The target was the stress-response A/B barrel domain-containing protein from Vibrio ishigakensis.

Target sequence: MTIQHYVLFKLNDSVPSDEVARGMLPFVAKLSGIPGVLSATFSQNGFQRDGNFDLMLQVSLQDKSALETYIAHPIHKRFSAQIQPFIETKVKFDRVMG

Starting nanobody, numbered sequentially along the chain: QVQLQESGGGLVQPGGSLRLSCAASGDISKITLMGWYRQAPGHQRELVAVKGKNGFELYTESVKGRFTISRDNARKMVYLQMNSLKPEDTAVYYCNAAEVSDSSTDDDDYDYWGQGTQVTVSS

In silico complex, binder last:
């Protein structure tokens, strides 16, 4: 059963969110090298509304074992370390498919 | 060693289309990502589109829906179809091929770059 892993980021005010998104895109691309990653998207929020977060990472994973590998993987840790200085708050959601 | 050669750049009117090609030579067996970056004068080089294994694709926001990346591993080619071109797409476009390591730092990653092809969108 595939897993859809979502992370929504609310960014602090240090750098505009569109600049953060562009700078992070190469690190998102490298997530494709983690075993069991099937796809990824990195999206900016389409509208400025009260309560909306700024960026969304979506990663499709082969199964729960792939999710566990992903969380512990050095490439994922590189992504996390790179984006951490810009994060005010993040929330996660995992959807089990099929 | 991998060498990359871009072609297909040029001058085009707004709303027009171009297809960029990148020919790779050498051993691409370790290459996990291939794609395109661009750099406009006074700006940092930015990722435009990449193609990975298993149909993985990733685009920068400003080109989604207008650009399409494709890869032909048998011919060692990567293509960028650019439709609905805008003046802000004007840049030197660079082909990139990447070996992505699984180490805790990116020191063991290796990127290969082409020499670049100019795309100019103006009336």
């Amino acid at each position: 059963m595939t897993i859809q892993h979502y992370v929504l980021f609310k960014l602090n005010d240090s750098v505009p969110s569109d600049e953060v998104a562009r700078g992070m895109l190469p690190f998102v691309a490298k997530l494709s090298g983690i075993p069991g990653v099937l796809s990824a998207t990195f999206s900016q929020n389409g509208f400025q509304r009260d309560g909306n977060f700024d960026l969304m990472l979506q990663v499709s994973l082969q199964d729960k074992s792939a999710l566990e590998t992903y969380i512990a993987h050095p490439i994922h840790k590189r992504f996390s370390a790179q984006i951490q200085p810009f994060i005010e708050t993040k929330v996660k959601f995992d959807r089990v498919m099929g | 060693q991998v060498q990359l050669q871009e072609s297909g750049g040029g001058l085009v009117q707004p709303g027009g289309s171009l297809r960029l090609s990148c020919a790779a030579s050498g051993d691409i067996s370790k290459i996990t990502l291939m794609g395109w970056y661009r750099q406009a004068p006074g700006h940092q080089r930015e990722l435009v589109a990449v193609k990975g294994k298993n149909g993985f694709e990733l685009y920068t926001e400003s080109v989604k829906g207008r650009f399409t990346i494709s890869r032909d591993n048998a011919r060692k080619m990567v293509y960028l179809q650019m439709n609905s071109l805008k003046p802000e797409d004007t840049a030197v476009y660079y082909c990139n091929a990447a070996e992505v390591s699984d180490s805790s730092t990116d020191d063991d990653d290796y990127d290969y770059w082409g020499q670049g092809t100019q795309v100019t969108v103006s009336s």

Nothing was measured at the bench; all structures and outcomes here are computational predictions.

## Candidate 1

The first substitutions were G52→N in CDR2, where glycine made no steady contact, and V100→I in CDR3, where valine lay against target K30 and I75. The candidate ranked level with the starting design, which remained the baseline. N52 only grazed target S32, while I100 kept K30 but lost I75, so the larger side chains apparently added little.

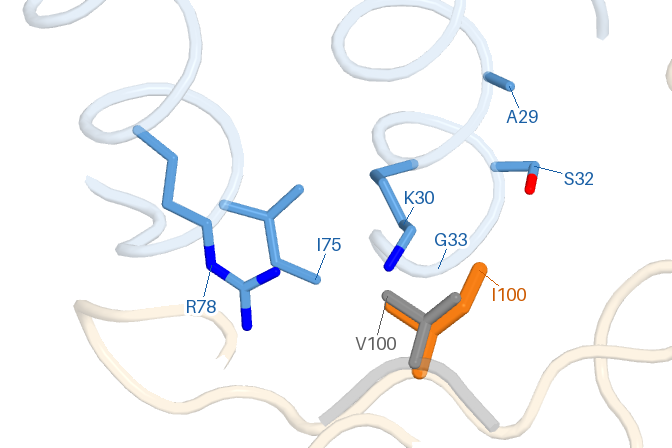
V100→I, old side chain gray and new orange, with target residues including K30 and I75 in blue. In every panel, a dashed line is a polar contact in that particular model; the text goes by what most predictions agree on, which may be fewer bonds.

## Candidate 2

L33→F in CDR1 and L58→I in CDR2 replaced leucines lying on one target helix, at A29 and K30 and at L25, V28 and A29 respectively. S101→L changed a residue whose backbone hydrogen-bonded to target R78. This was expected to be a much weaker binder. No reliable pose emerged to show which substitution mattered.

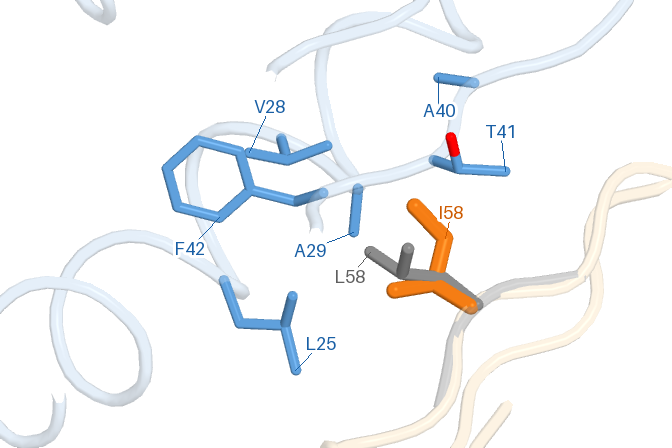
L58→I overlaid on the baseline pose, near target L25, V28 and A29.

## Candidate 3

F56→Y added a hydroxyl to a CDR2 ring touching target A29, S32, S39 and A40, and D106→N neutralized a CDR3 residue resting on target R78. The ranking fell sharply, and the complex could not be modelled with confidence. The hydroxyl may have fitted poorly, or the arginine may have preferred an acidic neighbor.

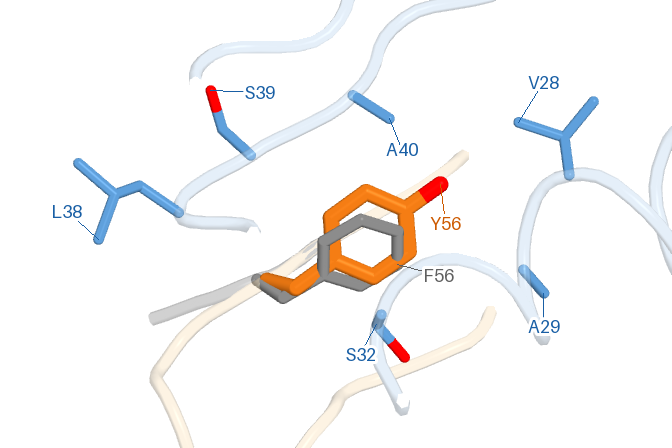
F56→Y overlaid on the baseline pose, near target S32, S39 and A40.

## Candidate 4

K53→N altered a CDR2 residue with no steady contact, while L58→I again changed the leucine on target L25, V28 and A29. The pair ranked far lower and gave no dependable pose. Isoleucine branches closer to the backbone and might have packed differently, but its effect was not isolated.

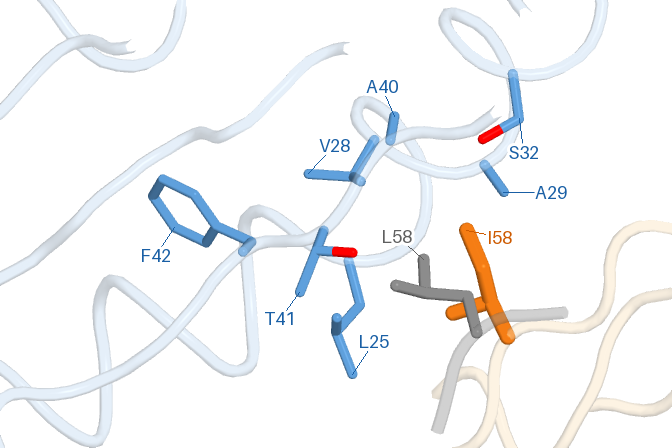
L58→I with target L25, V28 and A29.

## Candidate 5

N54→D and S104→T changed residues that only brushed the target, at L38 and at P74 and R78 respectively. D106→N again removed the acid beside target R78. A much weaker binder was expected, with no well-defined pose. Two poor candidates now shared N106, though neither carried it alone.

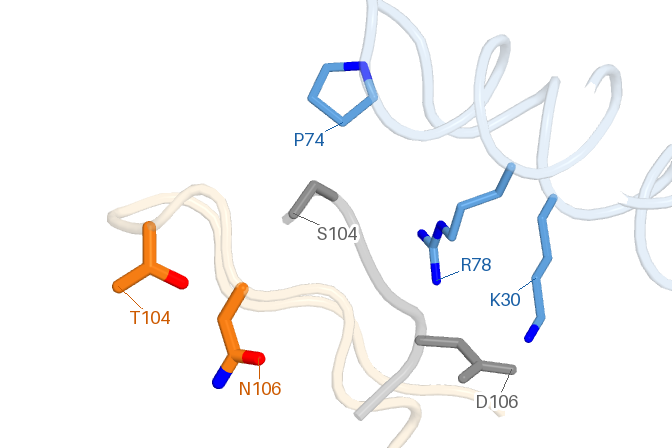
S104→T and D106→N overlaid on the baseline pose, near target P74 and R78.

## Candidate 6

F56→N removed the ring spanning the target's helix and strand, and S101→A trimmed the residue bonded to target R78. This candidate ranked far below the baseline, its placement uncertain. Alanine can make the same backbone bond, so the lost ring was a plausible cause, although serine might also have shaped CDR3.

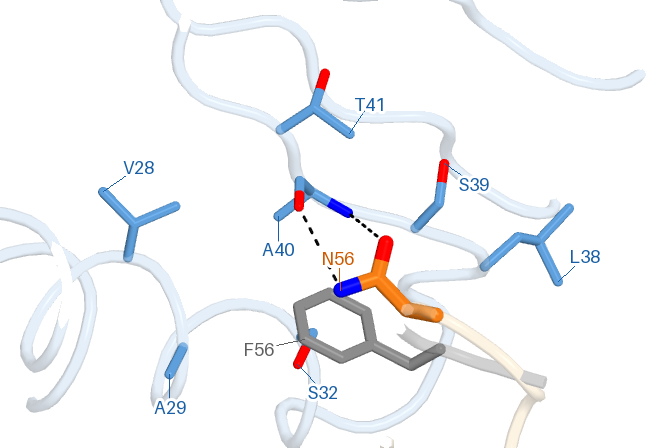
F56→N with target A29, S32, S39 and A40.

## Candidate 7

E57→M and S104→D changed residues that grazed the target, at A40 and at P74 and R78 respectively, and T105→E replaced one whose backbone bonded to target R78. The ranking dropped steeply. M57 and D104 stayed marginal, and E105 lost steady contact. Extra acids near the arginine apparently could not replace a well-placed hydrogen bond.

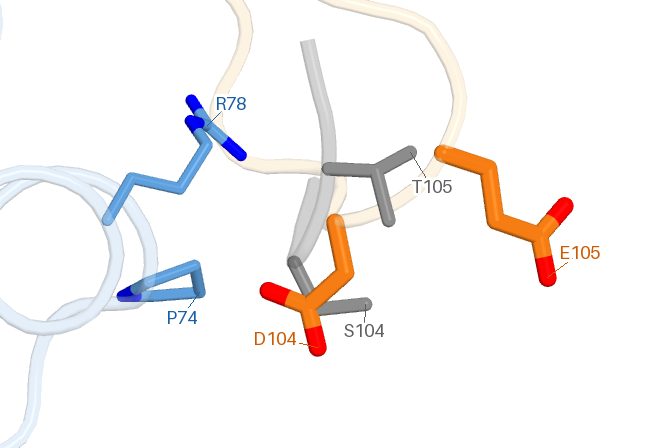
S104→D and T105→E with target P74 and R78.

## Candidate 8

L33→M made the side chain on target A29 and K30 more flexible, and T105→K added a positive charge where the backbone met target R78. The result was expected to be a far weaker binder and had no trustworthy pose. Repulsion between lysine and arginine may have contributed.

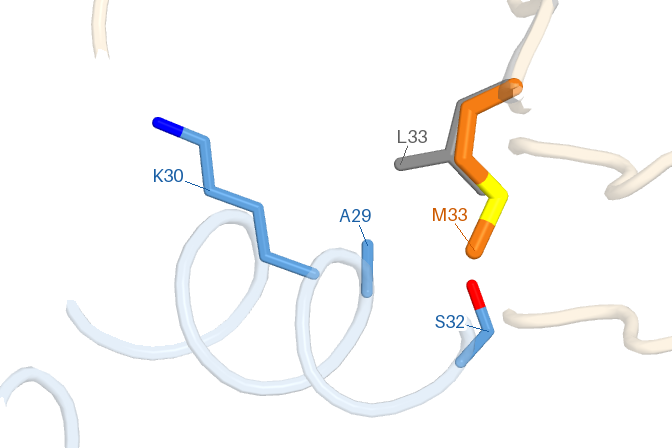
L33→M overlaid on the baseline pose, near target A29, K30 and S32.

## Candidate 9

F56→H put a polar ring where phenylalanine had touched target A29, S32, S39 and A40, and D106→T removed the acid on target R78. The ranking was essentially unchanged, and the baseline stood.

In a shifted pose, H56 packed on target S39 and A40 and hydrogen-bonded to the A40 backbone. Binder N54 bonded to the target L38 backbone, and binder D111 paired with target K30. However, T106 had no steady contact and binder S101 lost R78, so gains and losses may have cancelled. An acid at 106 was evidently dispensable in this pose.

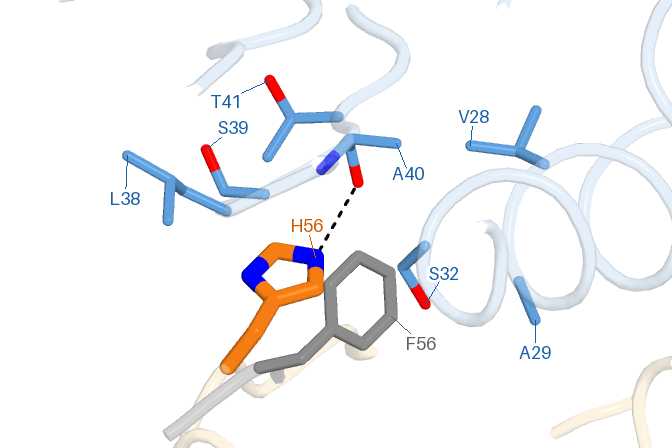
F56→H with target L38, S39 and A40.

## Candidate 10

T32→N in CDR1 and G52→N changed residues with no steady contact, and L58→I returned to the patch of target L25, V28 and A29. The trio ranked higher and became the baseline.

The pose shifted: binder N32 met target G33, I58 kept the hydrophobic patch, and N52 hydrogen-bonded to the backbone of target S32 and L38. Binder N54 also bonded to the target V37 backbone. An asparagine amide suits such exposed main-chain groups, which probably helped. Yet N52 and I58 had both appeared earlier without improvement, so the gain seemed to depend on the combination.

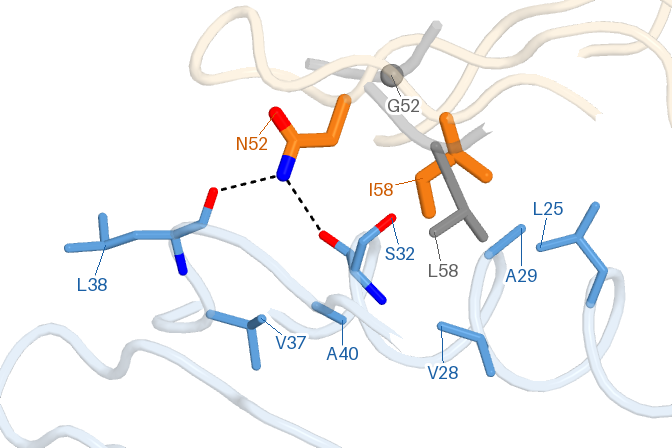
L58→I and G52→N with target L25, V28, A29, S32 and L38.

## Candidate 11

N54→V removed the amide from the residue bonded to target V37. D108→L replaced a CDR3 acid that packed on target P74 and formed a salt bridge with R78. The candidate ranked far lower, without a credible pose. Neither hydrophobic side chain could supply those polar interactions, a likely reason.

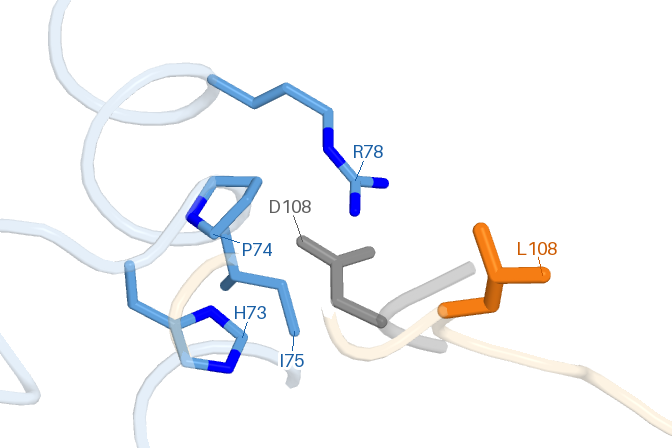
D108→L overlaid on the baseline pose, near target P74 and R78.

## Candidate 12

N52→D charged the residue bonded to target S32 and L38, and S101→T added a methyl where the binder backbone now bonded to target H73. A much weaker binder was expected, and the pose was unresolved. Aspartate cannot donate hydrogen bonds to backbone carbonyls as asparagine can, though the threonine may also have mattered.

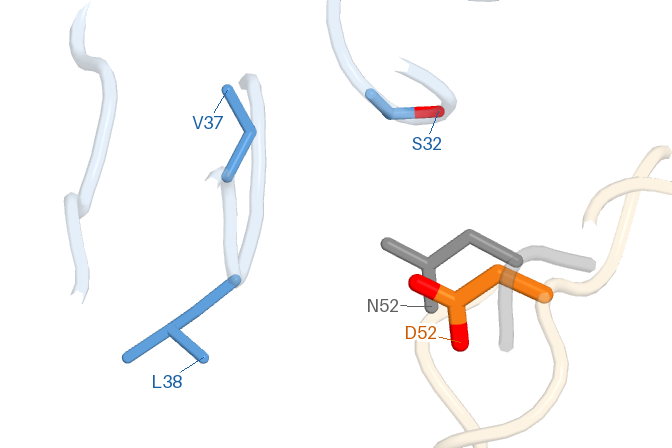
N52→D overlaid on the baseline pose, near target S32, V37 and L38.

## Candidate 13

N54→H replaced the residue bonded to target V37, and F56→H the ring on target S32, S39 and A40. Expected to be a stronger binder, this candidate became the baseline.

H54 gave up the V37 bond and packed on target L38. H56 lay on target S39 and A40 and again bonded to the A40 backbone. Histidine can both pack and hydrogen-bond, which plausibly suited this strand, although the two substitutions could not be credited separately.

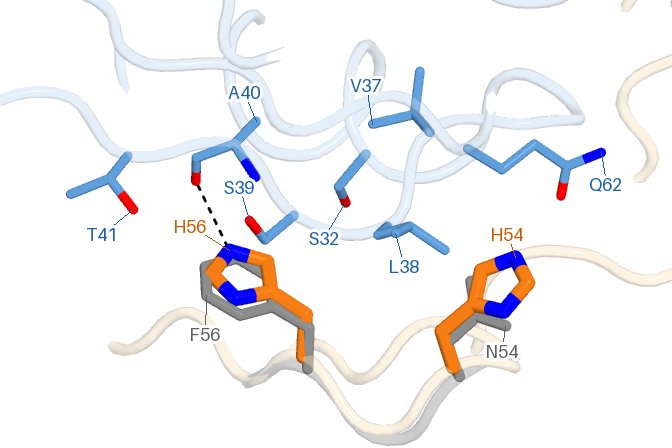
F56→H and N54→H with target L38, S39 and A40.

## Candidate 14

V100→I enlarged a residue touching target G33, I34, P35 and I75. D109→E lengthened a CDR3 acid that bridged target K30 and R78 and packed on I75. The ranking rose, and both were carried forward.

I100 kept only target G33 and I75, E109 retained the aspartate's partners, and binder L33 regained a contact with target K30. Glutamate's longer reach may have improved the salt bridges, but the contacts did not clearly explain the gain.

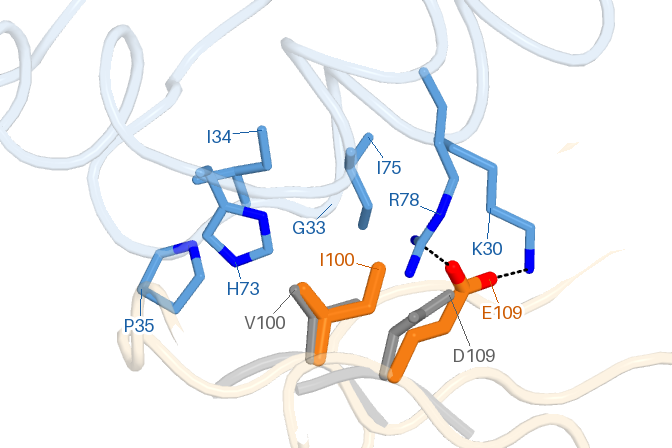
V100→I and D109→E with target K30, G33, I75 and R78.

## Candidate 15

L33→Y enlarged the residue on target K30, N52→D charged the one bonded to target S32 and L38, and I100→D put an acid against target G33 and I75. Together they ranked far lower, with no convincing pose. Charges facing backbone and nonpolar surface were probably costly to desolvate.

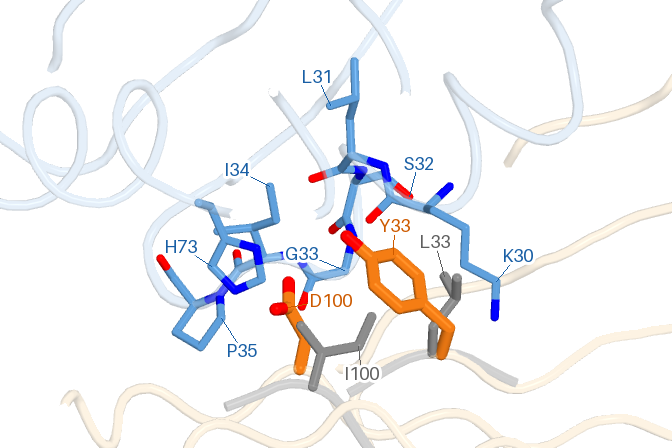
I100→D and L33→Y overlaid on the baseline pose, near target K30, G33 and P35.

## Candidate 16

S103→L and S104→Q enlarged two CDR3 serines, the first skimming target H73 and P74, the second resting on target A72. The candidate ranked about the same, and neither was kept. Their partners were unchanged, suggesting that the extra atoms found little to engage.

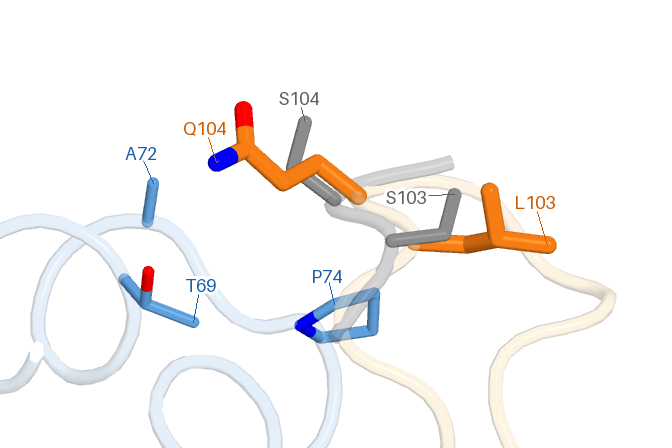
S104→Q and S103→L with target A72 and P74.

## Candidate 17

N52→Y replaced the amide bonded to target S32 and L38, and A98→E added an acid in CDR3 where alanine grazed target K30. D108→F replaced the residue that packed on target H73 and P74 and paired with R78. A far weaker binder was expected, and no firm pose was found. Bulky rings had displaced two compact polar anchors, which probably hurt.

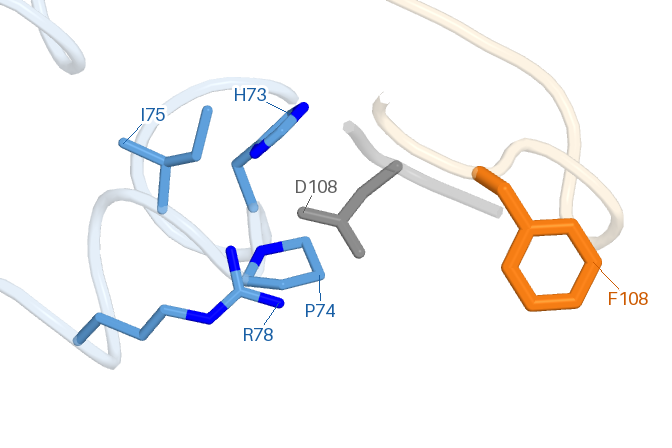
D108→F overlaid on the baseline pose, near target H73, P74 and R78.

## Candidate 18

N32→M changed the residue on target G33, H56→T removed the ring on target S39 and A40, and D111→E lengthened a CDR3 acid paired with target K30. The ranking fell a long way.

M32 added target P35, E111 kept its salt bridge, and T56 bonded to the target L38 backbone instead of A40. Meanwhile, binder D108 lost target H73, P74 and R78. That release may have outweighed the added packing.

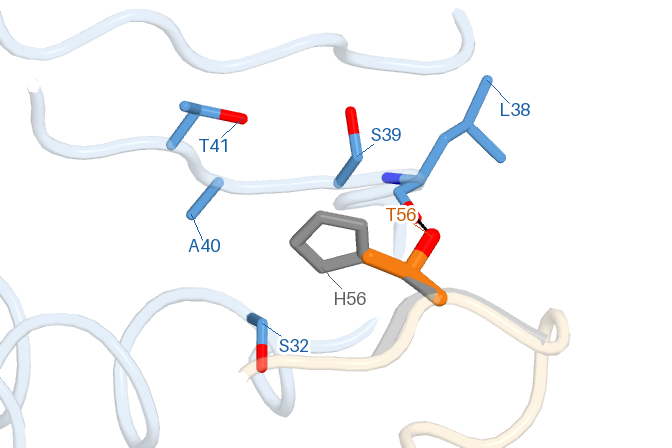
H56→T with target L38, S39 and A40.

## Candidate 19

N32→I, V50→I in CDR2 and D102→N in CDR3 altered residues lying on target G33, A29 and P35, respectively. This candidate ranked far below the baseline. Each new residue kept its partner, so the contacts left the drop unexplained.

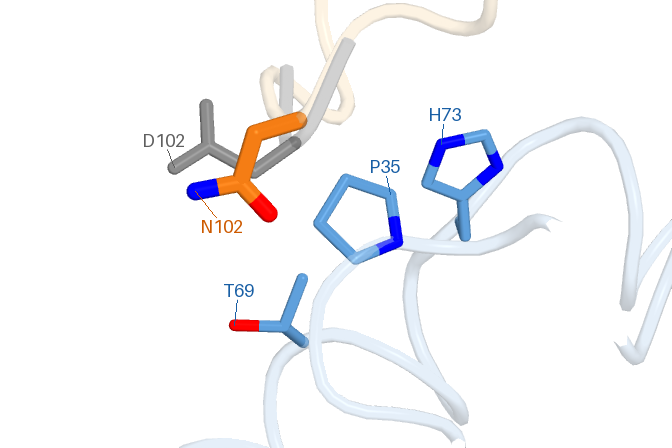
D102→N with target P35, T69 and H73.

## What the predictions favored

The best design was candidate 14, carrying T32→N, G52→N, N54→H, F56→H, L58→I, V100→I and D109→E. It had a confidently modelled interface and was expected to be a much stronger binder than the start.

Final sequence: QVQLQESGGGLVQPGGSLRLSCAASGDISKINLMGWYRQAPGHQRELVAVKNKHGHEIYTESVKGRFTISRDNARKMVYLQMNSLKPEDTAVYYCNAAEISDSSTDDDEYDYWGQGTQVTVSS

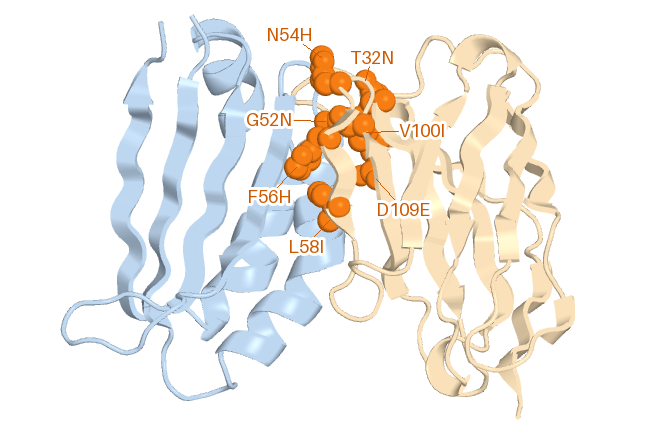
The final complex, target pale blue and binder pale orange, with substituted side chains as orange spheres.

The predictions favored three kinds of contact, though no substitution was tested alone. Target L25, V28, A29, G33 and I75 suited aliphatic side chains, supplied by binder L47, V50, I58 and I100. The target backbone at S32, L38 and A40 suited neutral hydrogen-bonding groups, from binder N52 and H56, with H54 packing alongside. Target K30 and R78 suited carboxylates at binder 108, 109 and 111, with E109 bridging both. Binder N32 on target G33, L33 on K30 and the S101 backbone bond to H73 added support, while 103 and 104 tolerated larger residues.

The predictions disfavored candidates with an acid or bulky ring at binder 52, an acid at 100, a hydrophobic residue at 108, or a small polar residue replacing the ring at 56. Every candidate that replaced binder L33 or S101 also ranked far lower.